# Designing a minibinder for the strand edge of a UspA domain

The edge of a beta strand poses a chemical problem. Its backbone offers hydrogen bonds, but water can satisfy those too, so a binder must also suit the surrounding mix of oily and polar side chains. Here the edge belongs to a UspA domain-containing protein from a Candidatus Bathyarchaeota archaeon.

The target sequence: MDMYNTILALTDGSEPSNHALEHAAITAEKWGSKLSIITIVTPPPKIYTNVGGFSNDYNEDYEKAIMSYHLSVLEAAKNTIKEKHPDVKVTTQIKKGNTVQNILEASEAKDVDLVFIGGRGLSGLTGCFLGSVSNQIVNHCTKPIMVVK

The starting 75-residue minibinder: SSPYKVVKELDIGEMHVIVEVSKKDPEIYRVIVQDPDYPEPALYYPFEPEGKTEEEAIEKGVKLAVKLVEIFKAN

The two are predicted to dock like this:
């Protein structure tokens, strides 16, 4: 089996995604791979007033806050990895839109050989139970995927 | 329900291995590798057997899983 060239990892700032990202960084260090960290910004719902209008100021402030949050998540993730794994080359990506579609598209890059995503824990029975986003990615991705709980 | 059908399940060393075929596209298979005592991380490896019978595709999936288990153990 060939070494991985680029490892792609999804982060949304949640504890499961941070756990998956740490596993991705350990793997990248072990195999000498580049680590690409991606976060997806979903568009907010529109806000309407009773006077038949959509409030541009309110929606713009909300969109700026969401973008700022995701940028801070990426910067924190990058800084944590540089501190713990200084030899791992880290790049970041931020995309707007549907999470599943954007992750699948990013995974199709020719140099991406492995994808890390967070999952959900097991039920009281043996087996793997994935969240709906993770499950859709796992079932449609053409690249190997490591699902981290 | 899963979009994949299980066609083989076995243990290789300490790892549990599942080989599945896509219900939508019988040319697409995957190997799932996991530690049954510590089910994370779990690895999903899609592959295409390229014109092989189902039995040959399963054999390819098992051979791939052997490599995956051995490489992870050695590193």
């Amino acid at each position: 089996m060939d070494m991985y060239n680029t490892i792609l990892a999804l982060t949304d700032g949640s504890e499961p995604s941070n756990h998956a990202l740490e596993h991705a960084a350990i793997t990248a260090e072990k195999w000498g791979s580049k680590l690409s960290i991606i976060t997806i910004v979903t568009p907010p719902p529109k806000i309407y007033t009773n006077v038949g209008g959509f409030s541009n100021d309110y929606n713009e402030d909300y969109e700026k806050a969401i973008m700022s949050y995701h940028l801070s998540v990426l910067e924190a993730a990058k800084n944590t990895i540089k501190e713990k794994h200084p030899d791992v080359k880290v790049t970041t990506q931020i995309k707007k839109g549907n999470t599943v579609q954007n992750i699948l598209e990013a995974s199709e890059a020719k140099d991406v050989d492995l994808v890390f995503i967070g999952g959900r824990g097991l039920s009281g029975l043996t087996g793997c139970f994935l969240g709906s986003v993770s499950n859709q990615i796992v079932n449609h991705c053409t690249k190997p995927i490591m699902v981290v709980k | 329900s899963s979009p994949y059908k299980v066609v083989k399940e076995l243990d290789i060393g300490e790892m549990h291995v599942i080989v599945e075929v896509s219900k939508k596209d019988p040319e697409i298979y995957r190997v799932i590798v996991q530690d049954p005592d510590y089910p994370e991380p779990a690895l999903y490896y899609p592959f295409e057997p390229e014109g092989k019978t189902e039995e040959e595709a399963i054999e390819k999936g098992v051979k791939l899983a052997v490599k995956l288990v051995e490489i992870f153990k050695a590193n």

All structures and outcomes here come from computation, not experiment.

At the start, the binder's fourth strand pairs with the target, Ala42 and Tyr44 making backbone hydrogen bonds to target Val147 and Ile145. The binder's helix lies alongside. Each variant builds on the best design so far, and only improvements carry forward.

## The helix and the paired strand

Is phenylalanine in place of the binder's Ile71 predicted to be an improvement? Yes, and the swap is kept. From the helix, isoleucine reaches target Trp31, while phenylalanine also meets target Met1, Tyr4 and Met146. The larger ring probably covers more of this hydrophobic patch. Binder Pro41 also gains contact with target Val148.

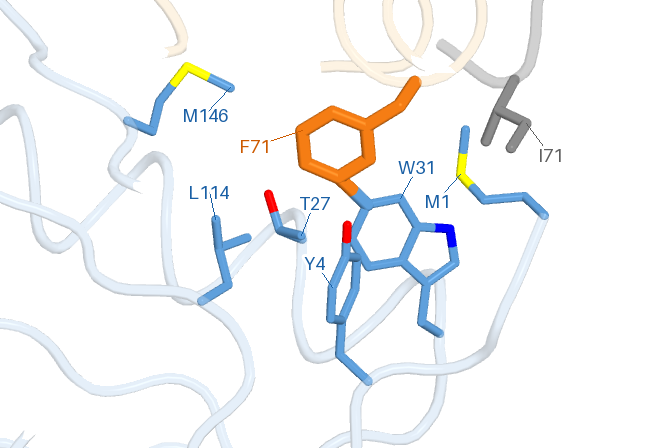
Binder Ile71 (gray, overlaid on the new pose) becomes phenylalanine (orange), with target residues including Tyr4, Trp31 and Met146 in blue. Dashes in these pictures mark polar contacts in a single prediction; the discussion ignores those that don't recur across predictions.

Does asparagine in place of Tyr44 make the binder stick better? No, predicted binding is far worse. The tyrosine lies against target Val138 and Val147, and a short polar amide is probably a poor cover for valines. The variant yields no reliable bound structure to inspect.

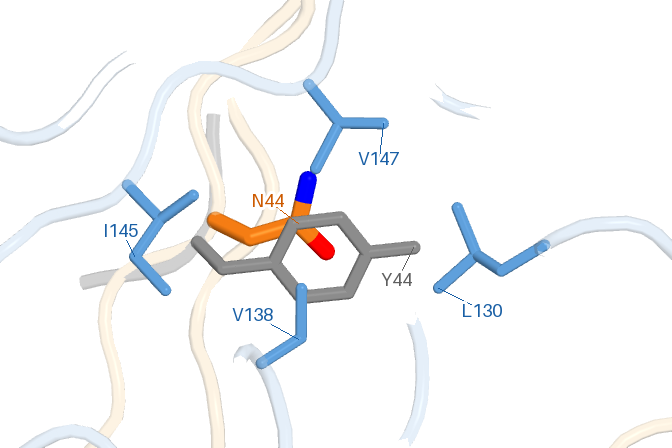
Asparagine replaces binder Tyr44, near target Val138, Ile145 and Val147.

If we put valine in place of binder Pro41, do we lose affinity? No, we are predicted to gain it, so valine stays. Both residues touch target Met146 and Val148, but neighbouring binder Glu40 now pairs backbone to backbone with target Lys149. Valine suits a strand better than proline does, which may help extend the pairing.

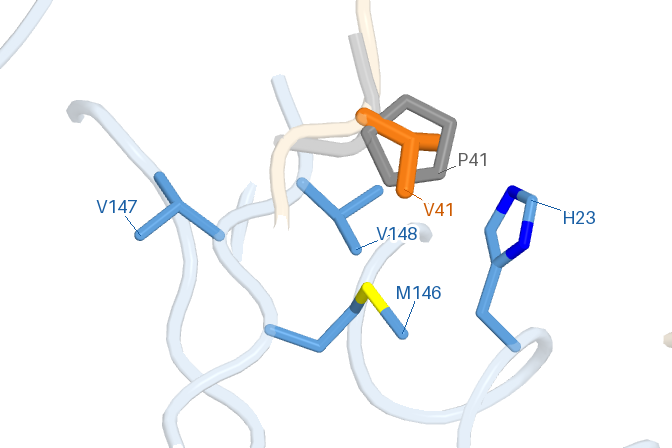
Valine replaces binder Pro41, near target His23, Met146 and Val148.

Does tyrosine in place of binder Ala74 improve, impair or maintain binding? It is expected to maintain it, and alanine stays. This helix position makes a backbone hydrogen bond with target Lys30 either way, and the ring adds no contact.

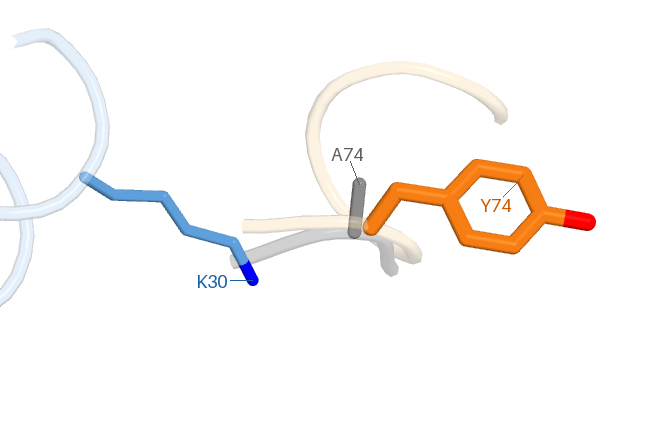
Tyrosine replaces binder Ala74, near target Lys30.

Is methionine in place of binder Tyr44 predicted to beat the best design so far? No, it is a large step backward. Methionine keeps the contacts with target Val138, Val147 and Ile145, but binder Arg30 loses its hydrogen bond to target Asn139, and binder Phe71 leaves target Met3. Perhaps the rigid ring organizes its surroundings in a way a flexible chain cannot.

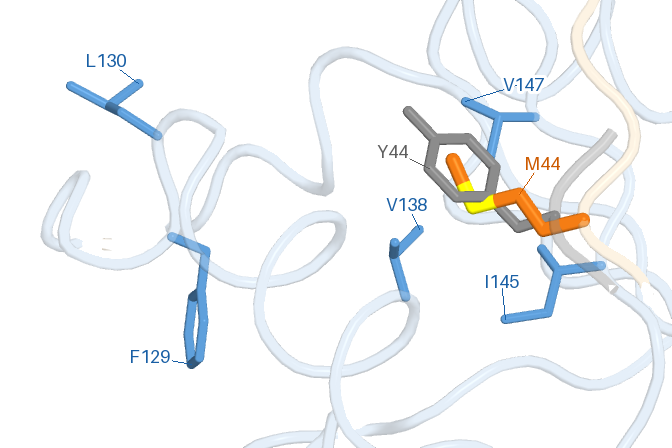
Methionine replaces binder Tyr44, near target Leu130, Val138 and Val147.

Does glutamate in place of Leu43 tighten the binder's hold? No, modelled binding is much worse, with no dependable placement on the target. Leucine rests against target Met146, and burying a charge beside that nonpolar side chain is probably costly.

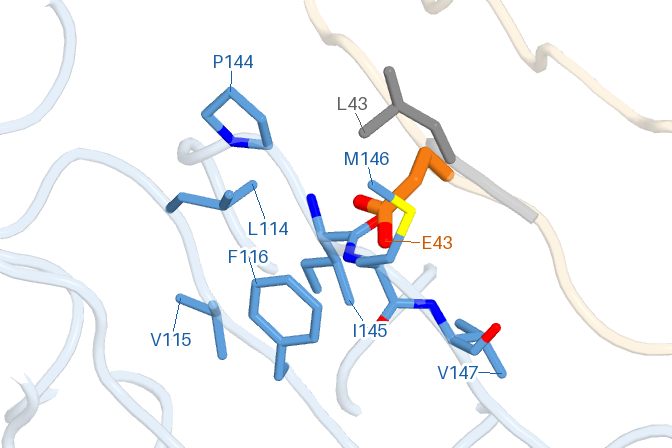
Glutamate replaces binder Leu43, overlaid on the earlier pose near target Phe116, Pro144 and Met146.

With glutamine in place of binder Leu43, do we lose affinity? Yes, predicted affinity falls sharply, and again no trustworthy complex emerges. Glutamine is neutral, so charge alone cannot explain both results. The surface around target Met146 seems to need a hydrophobic partner.

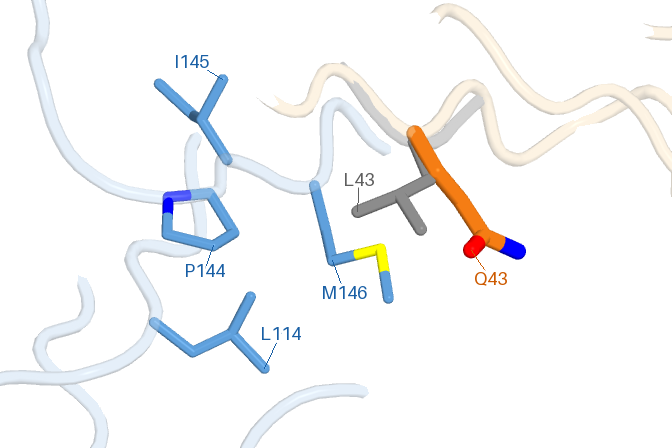
Glutamine replaces binder Leu43, near target Leu114, Pro144 and Met146.

## The ends of the strand and the tail

Does aspartate in place of binder Glu40 help, hurt or preserve binding? The prediction is little change, so glutamate remains. Both loop residues touch target Lys149 and bond to it through the backbone, which a shorter side chain leaves intact.

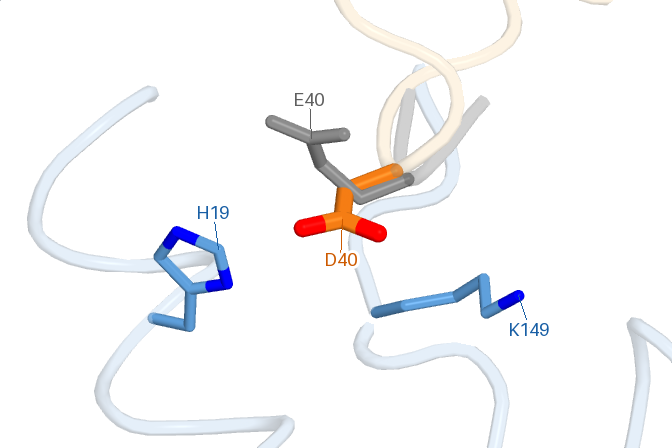
Aspartate replaces binder Glu40, near target His19 and Lys149.

Is glutamine in place of binder Asn75 a predicted improvement? No, the two are roughly equal. The terminal asparagine touches target Lys30 and Trp31, with a backbone hydrogen bond to the lysine, while glutamine only grazes Lys30. Those contacts seem to count for little here.

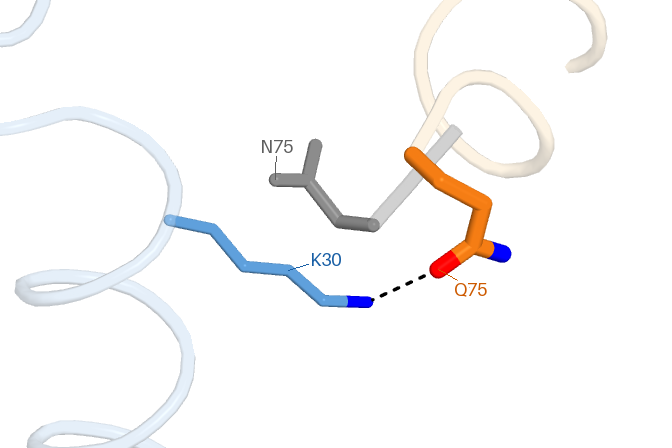
Glutamine replaces binder Asn75 near target Lys30, with the old binder overlaid.

Does arginine in place of Pro46 make the binder stick better? Yes, computed binding improves, and arginine is carried forward. Proline sits against target Thr142 and Lys143, whereas arginine reaches target His140. The binder also shifts, bringing its Leu43 and Leu68 onto target Pro144 and its Phe72 onto target His23, while giving up contacts with target Met3 and Trp31 at positions 71 and 75. The gain may owe as much to this reseating as to the long side chain.

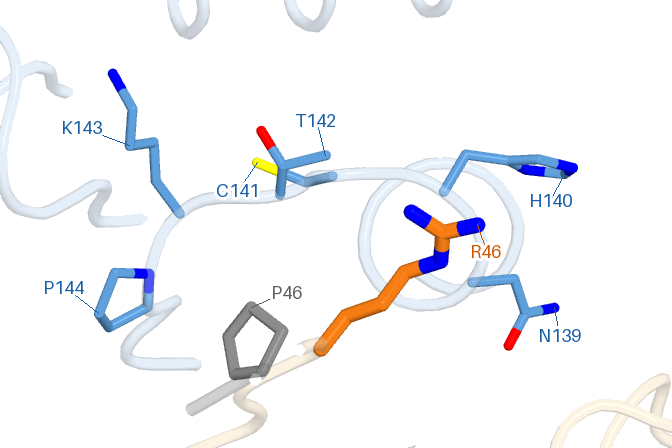
Arginine replaces binder Pro46, near target His140, Thr142 and Lys143.

## The middle of the interface

If the binder gets methionine in place of Tyr44 and tyrosine in place of Phe72, do we lose affinity? Yes, the predicted loss is large. Methionine adds contact with target Leu130, but binder Arg30 again lets go of target Asn139. Tyr72 keeps target Met146 while losing His23 and Phe116. Methionine was harmful alone, so the tyrosine's share is unknown.

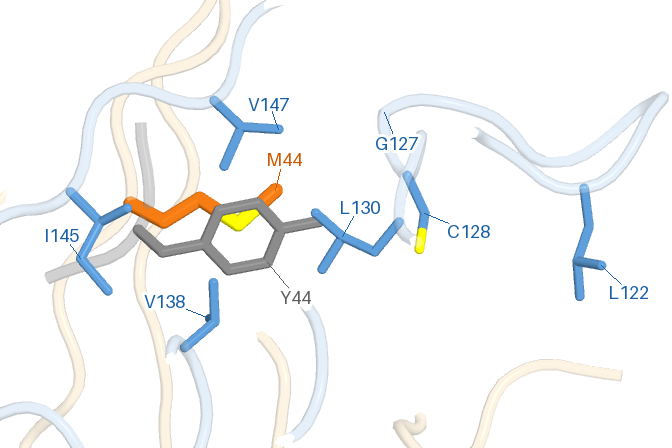
Methionine replaces binder Tyr44, near target Leu122, Leu130 and Val138.

Do glycine in place of binder Leu43 and arginine in place of Leu68 improve, impair or maintain binding? They are expected to impair it severely. Leu43 covers target Pro144, Ile145 and Met146, which glycine can scarcely reach. On the helix, Arg68 retains target Pro144 but loses target Tyr4. A cavity, a poorly placed charge or both could be responsible.

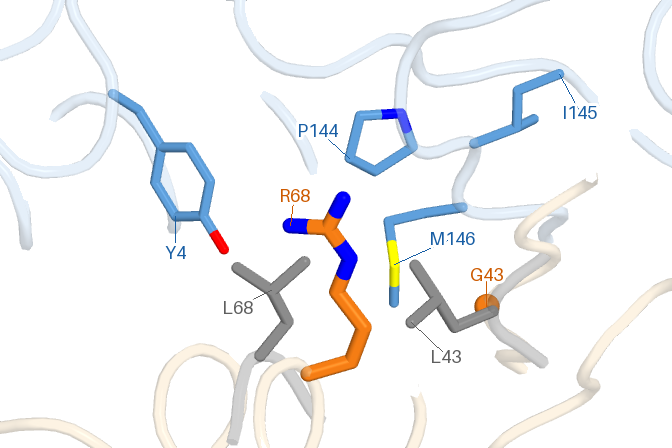
Glycine and arginine replace binder Leu43 and Leu68, near target Tyr4, Pro144 and Met146.

## Around the target's lysines

Is serine in place of binder Glu40 predicted to improve on the best design so far? No, it comes out about level. Serine no longer leans on target Lys149 but preserves the backbone hydrogen bond, suggesting that a negative charge is dispensable here.

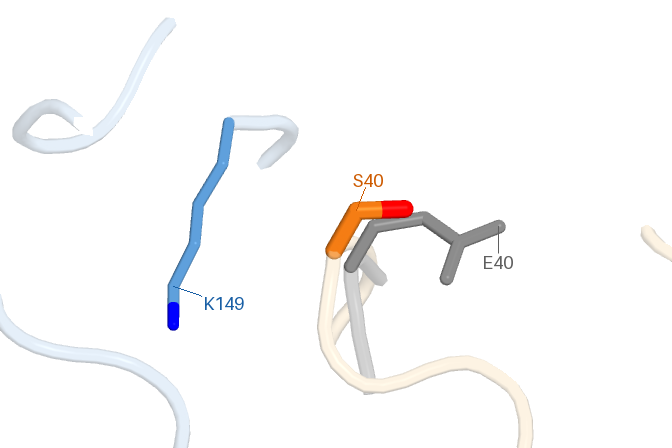
Serine replaces binder Glu40, near target Lys149.

Does tyrosine in place of Asn75 give the binder a better grip? No, predicted binding stays roughly where it was. Both residues only brush target Lys30, so the ring apparently finds nothing to cover.

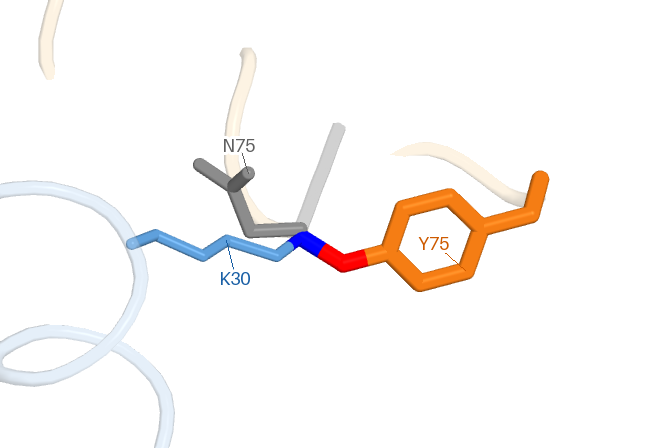
Tyrosine replaces binder Asn75 near target Lys30, with the old binder overlaid.

Does serine in place of binder Tyr45 cost affinity? No, computed affinity holds, though without a gain tyrosine stays. Contact with target Pro144 fades, and binder Phe72 leaves target His23 and Phe116. Unlike the tyrosine next door on the strand, this one appears to contribute little.

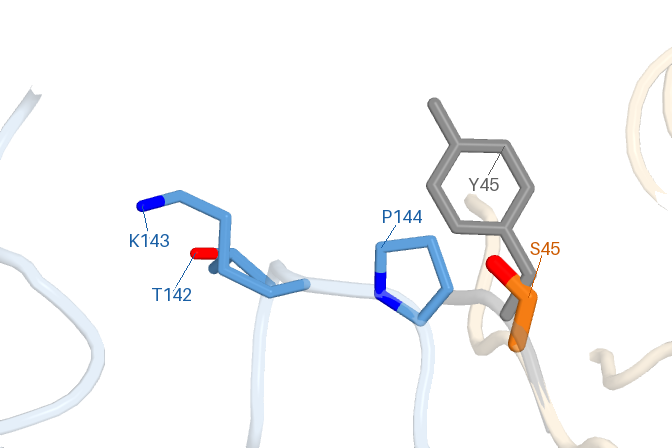
Serine replaces binder Tyr45, near target Thr142, Lys143 and Pro144.

## Along the helix

Do isoleucine in place of binder Phe71 and tryptophan in place of Phe72 strengthen, weaken or preserve binding? Together they are predicted to strengthen it, and both are kept. Position 71, back to its original residue, trades target Trp31 for target Met3 and Tyr4. Trp72 holds target Met146 but loses His23 and Phe116. A smaller neighbour may make room for the bulky indole, but the contacts do not clearly explain the gain, and neither swap can be credited alone.

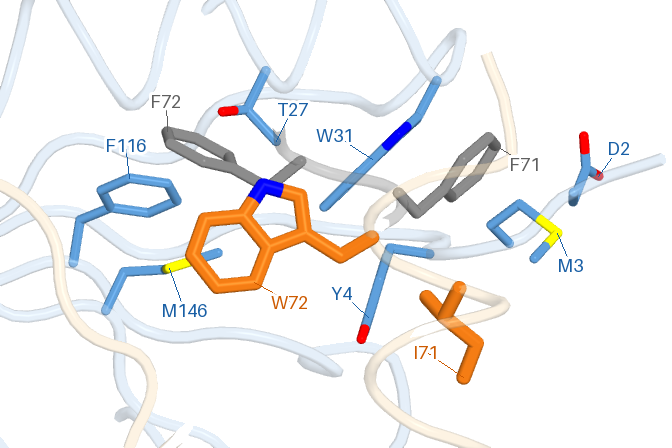
Isoleucine and tryptophan replace binder Phe71 and Phe72, near target Met3, Tyr4, Trp31 and Met146.

Is arginine in place of binder Glu70 predicted to be an improvement? Yes, and it is kept. Neither residue touches the target consistently. Elsewhere, binder Leu68 gains target Tyr4, binder Asn75 hydrogen bonds to target Thr27 and Trp31, and binder Val41 loses target His23. The charge reversal may act indirectly, but the contacts do not show how.

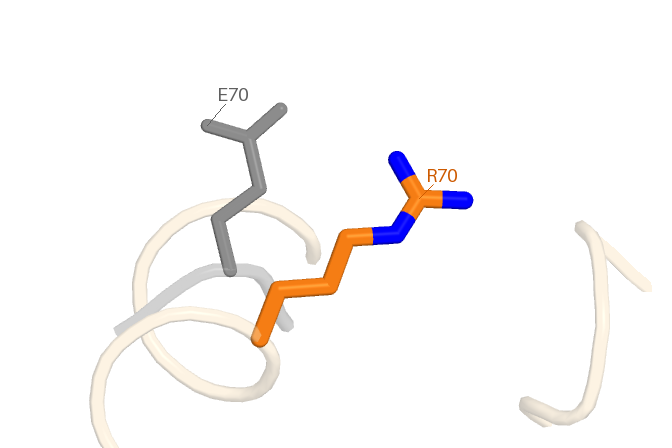
Arginine replaces binder Glu70, with the old binder overlaid and no target residue close enough to draw.

## What this target wants

The best design overall carries Val41, Arg46, Arg70 and Trp72, and is predicted to bind far better than the start.

Its sequence: SSPYKVVKELDIGEMHVIVEVSKKDPEIYRVIVQDPDYPEVALYYRFEPEGKTEEEAIEKGVKLAVKLVRIWKAN

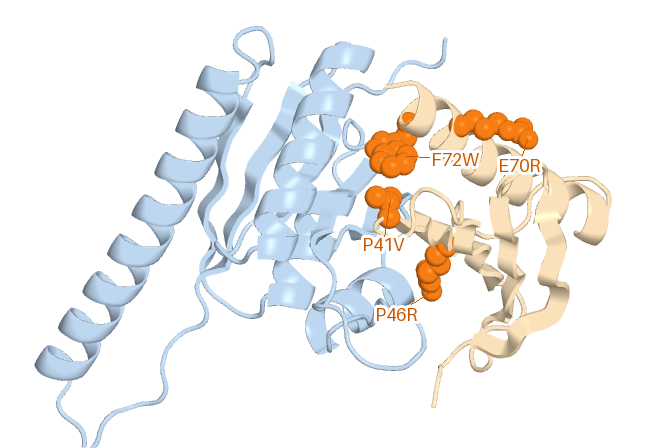
The final complex, with the target pale blue, the binder pale orange and side chains that differ from the start as orange spheres.

The predictions favor a binder strand whose backbone pairs with target Ile145, Val147 and Lys149. Along it, they prefer valine at 41 and leucine at 43 against target Met146, tyrosine at 44 over target Leu130, Val138 and Val147, and arginine at 46 beside target His140. In the final model, binder Tyr4, Arg30 and Arg46 all hydrogen bond to target Asn139.

On the binder's helix, they favor hydrophobic residues facing target Tyr4, Trp31 and Met146: Leu68, and Ile71 paired with Trp72. Arginine is preferred to glutamate at 70, and binder Lys67 forms a salt bridge with target Asp2.

The swaps tried at binder positions 40, 45, 74 and 75 make little predicted difference. What the predictions warn against is putting a polar side chain at 43, removing the leucines at 43 and 68 together, or giving up the ring at 44, even for oily methionine.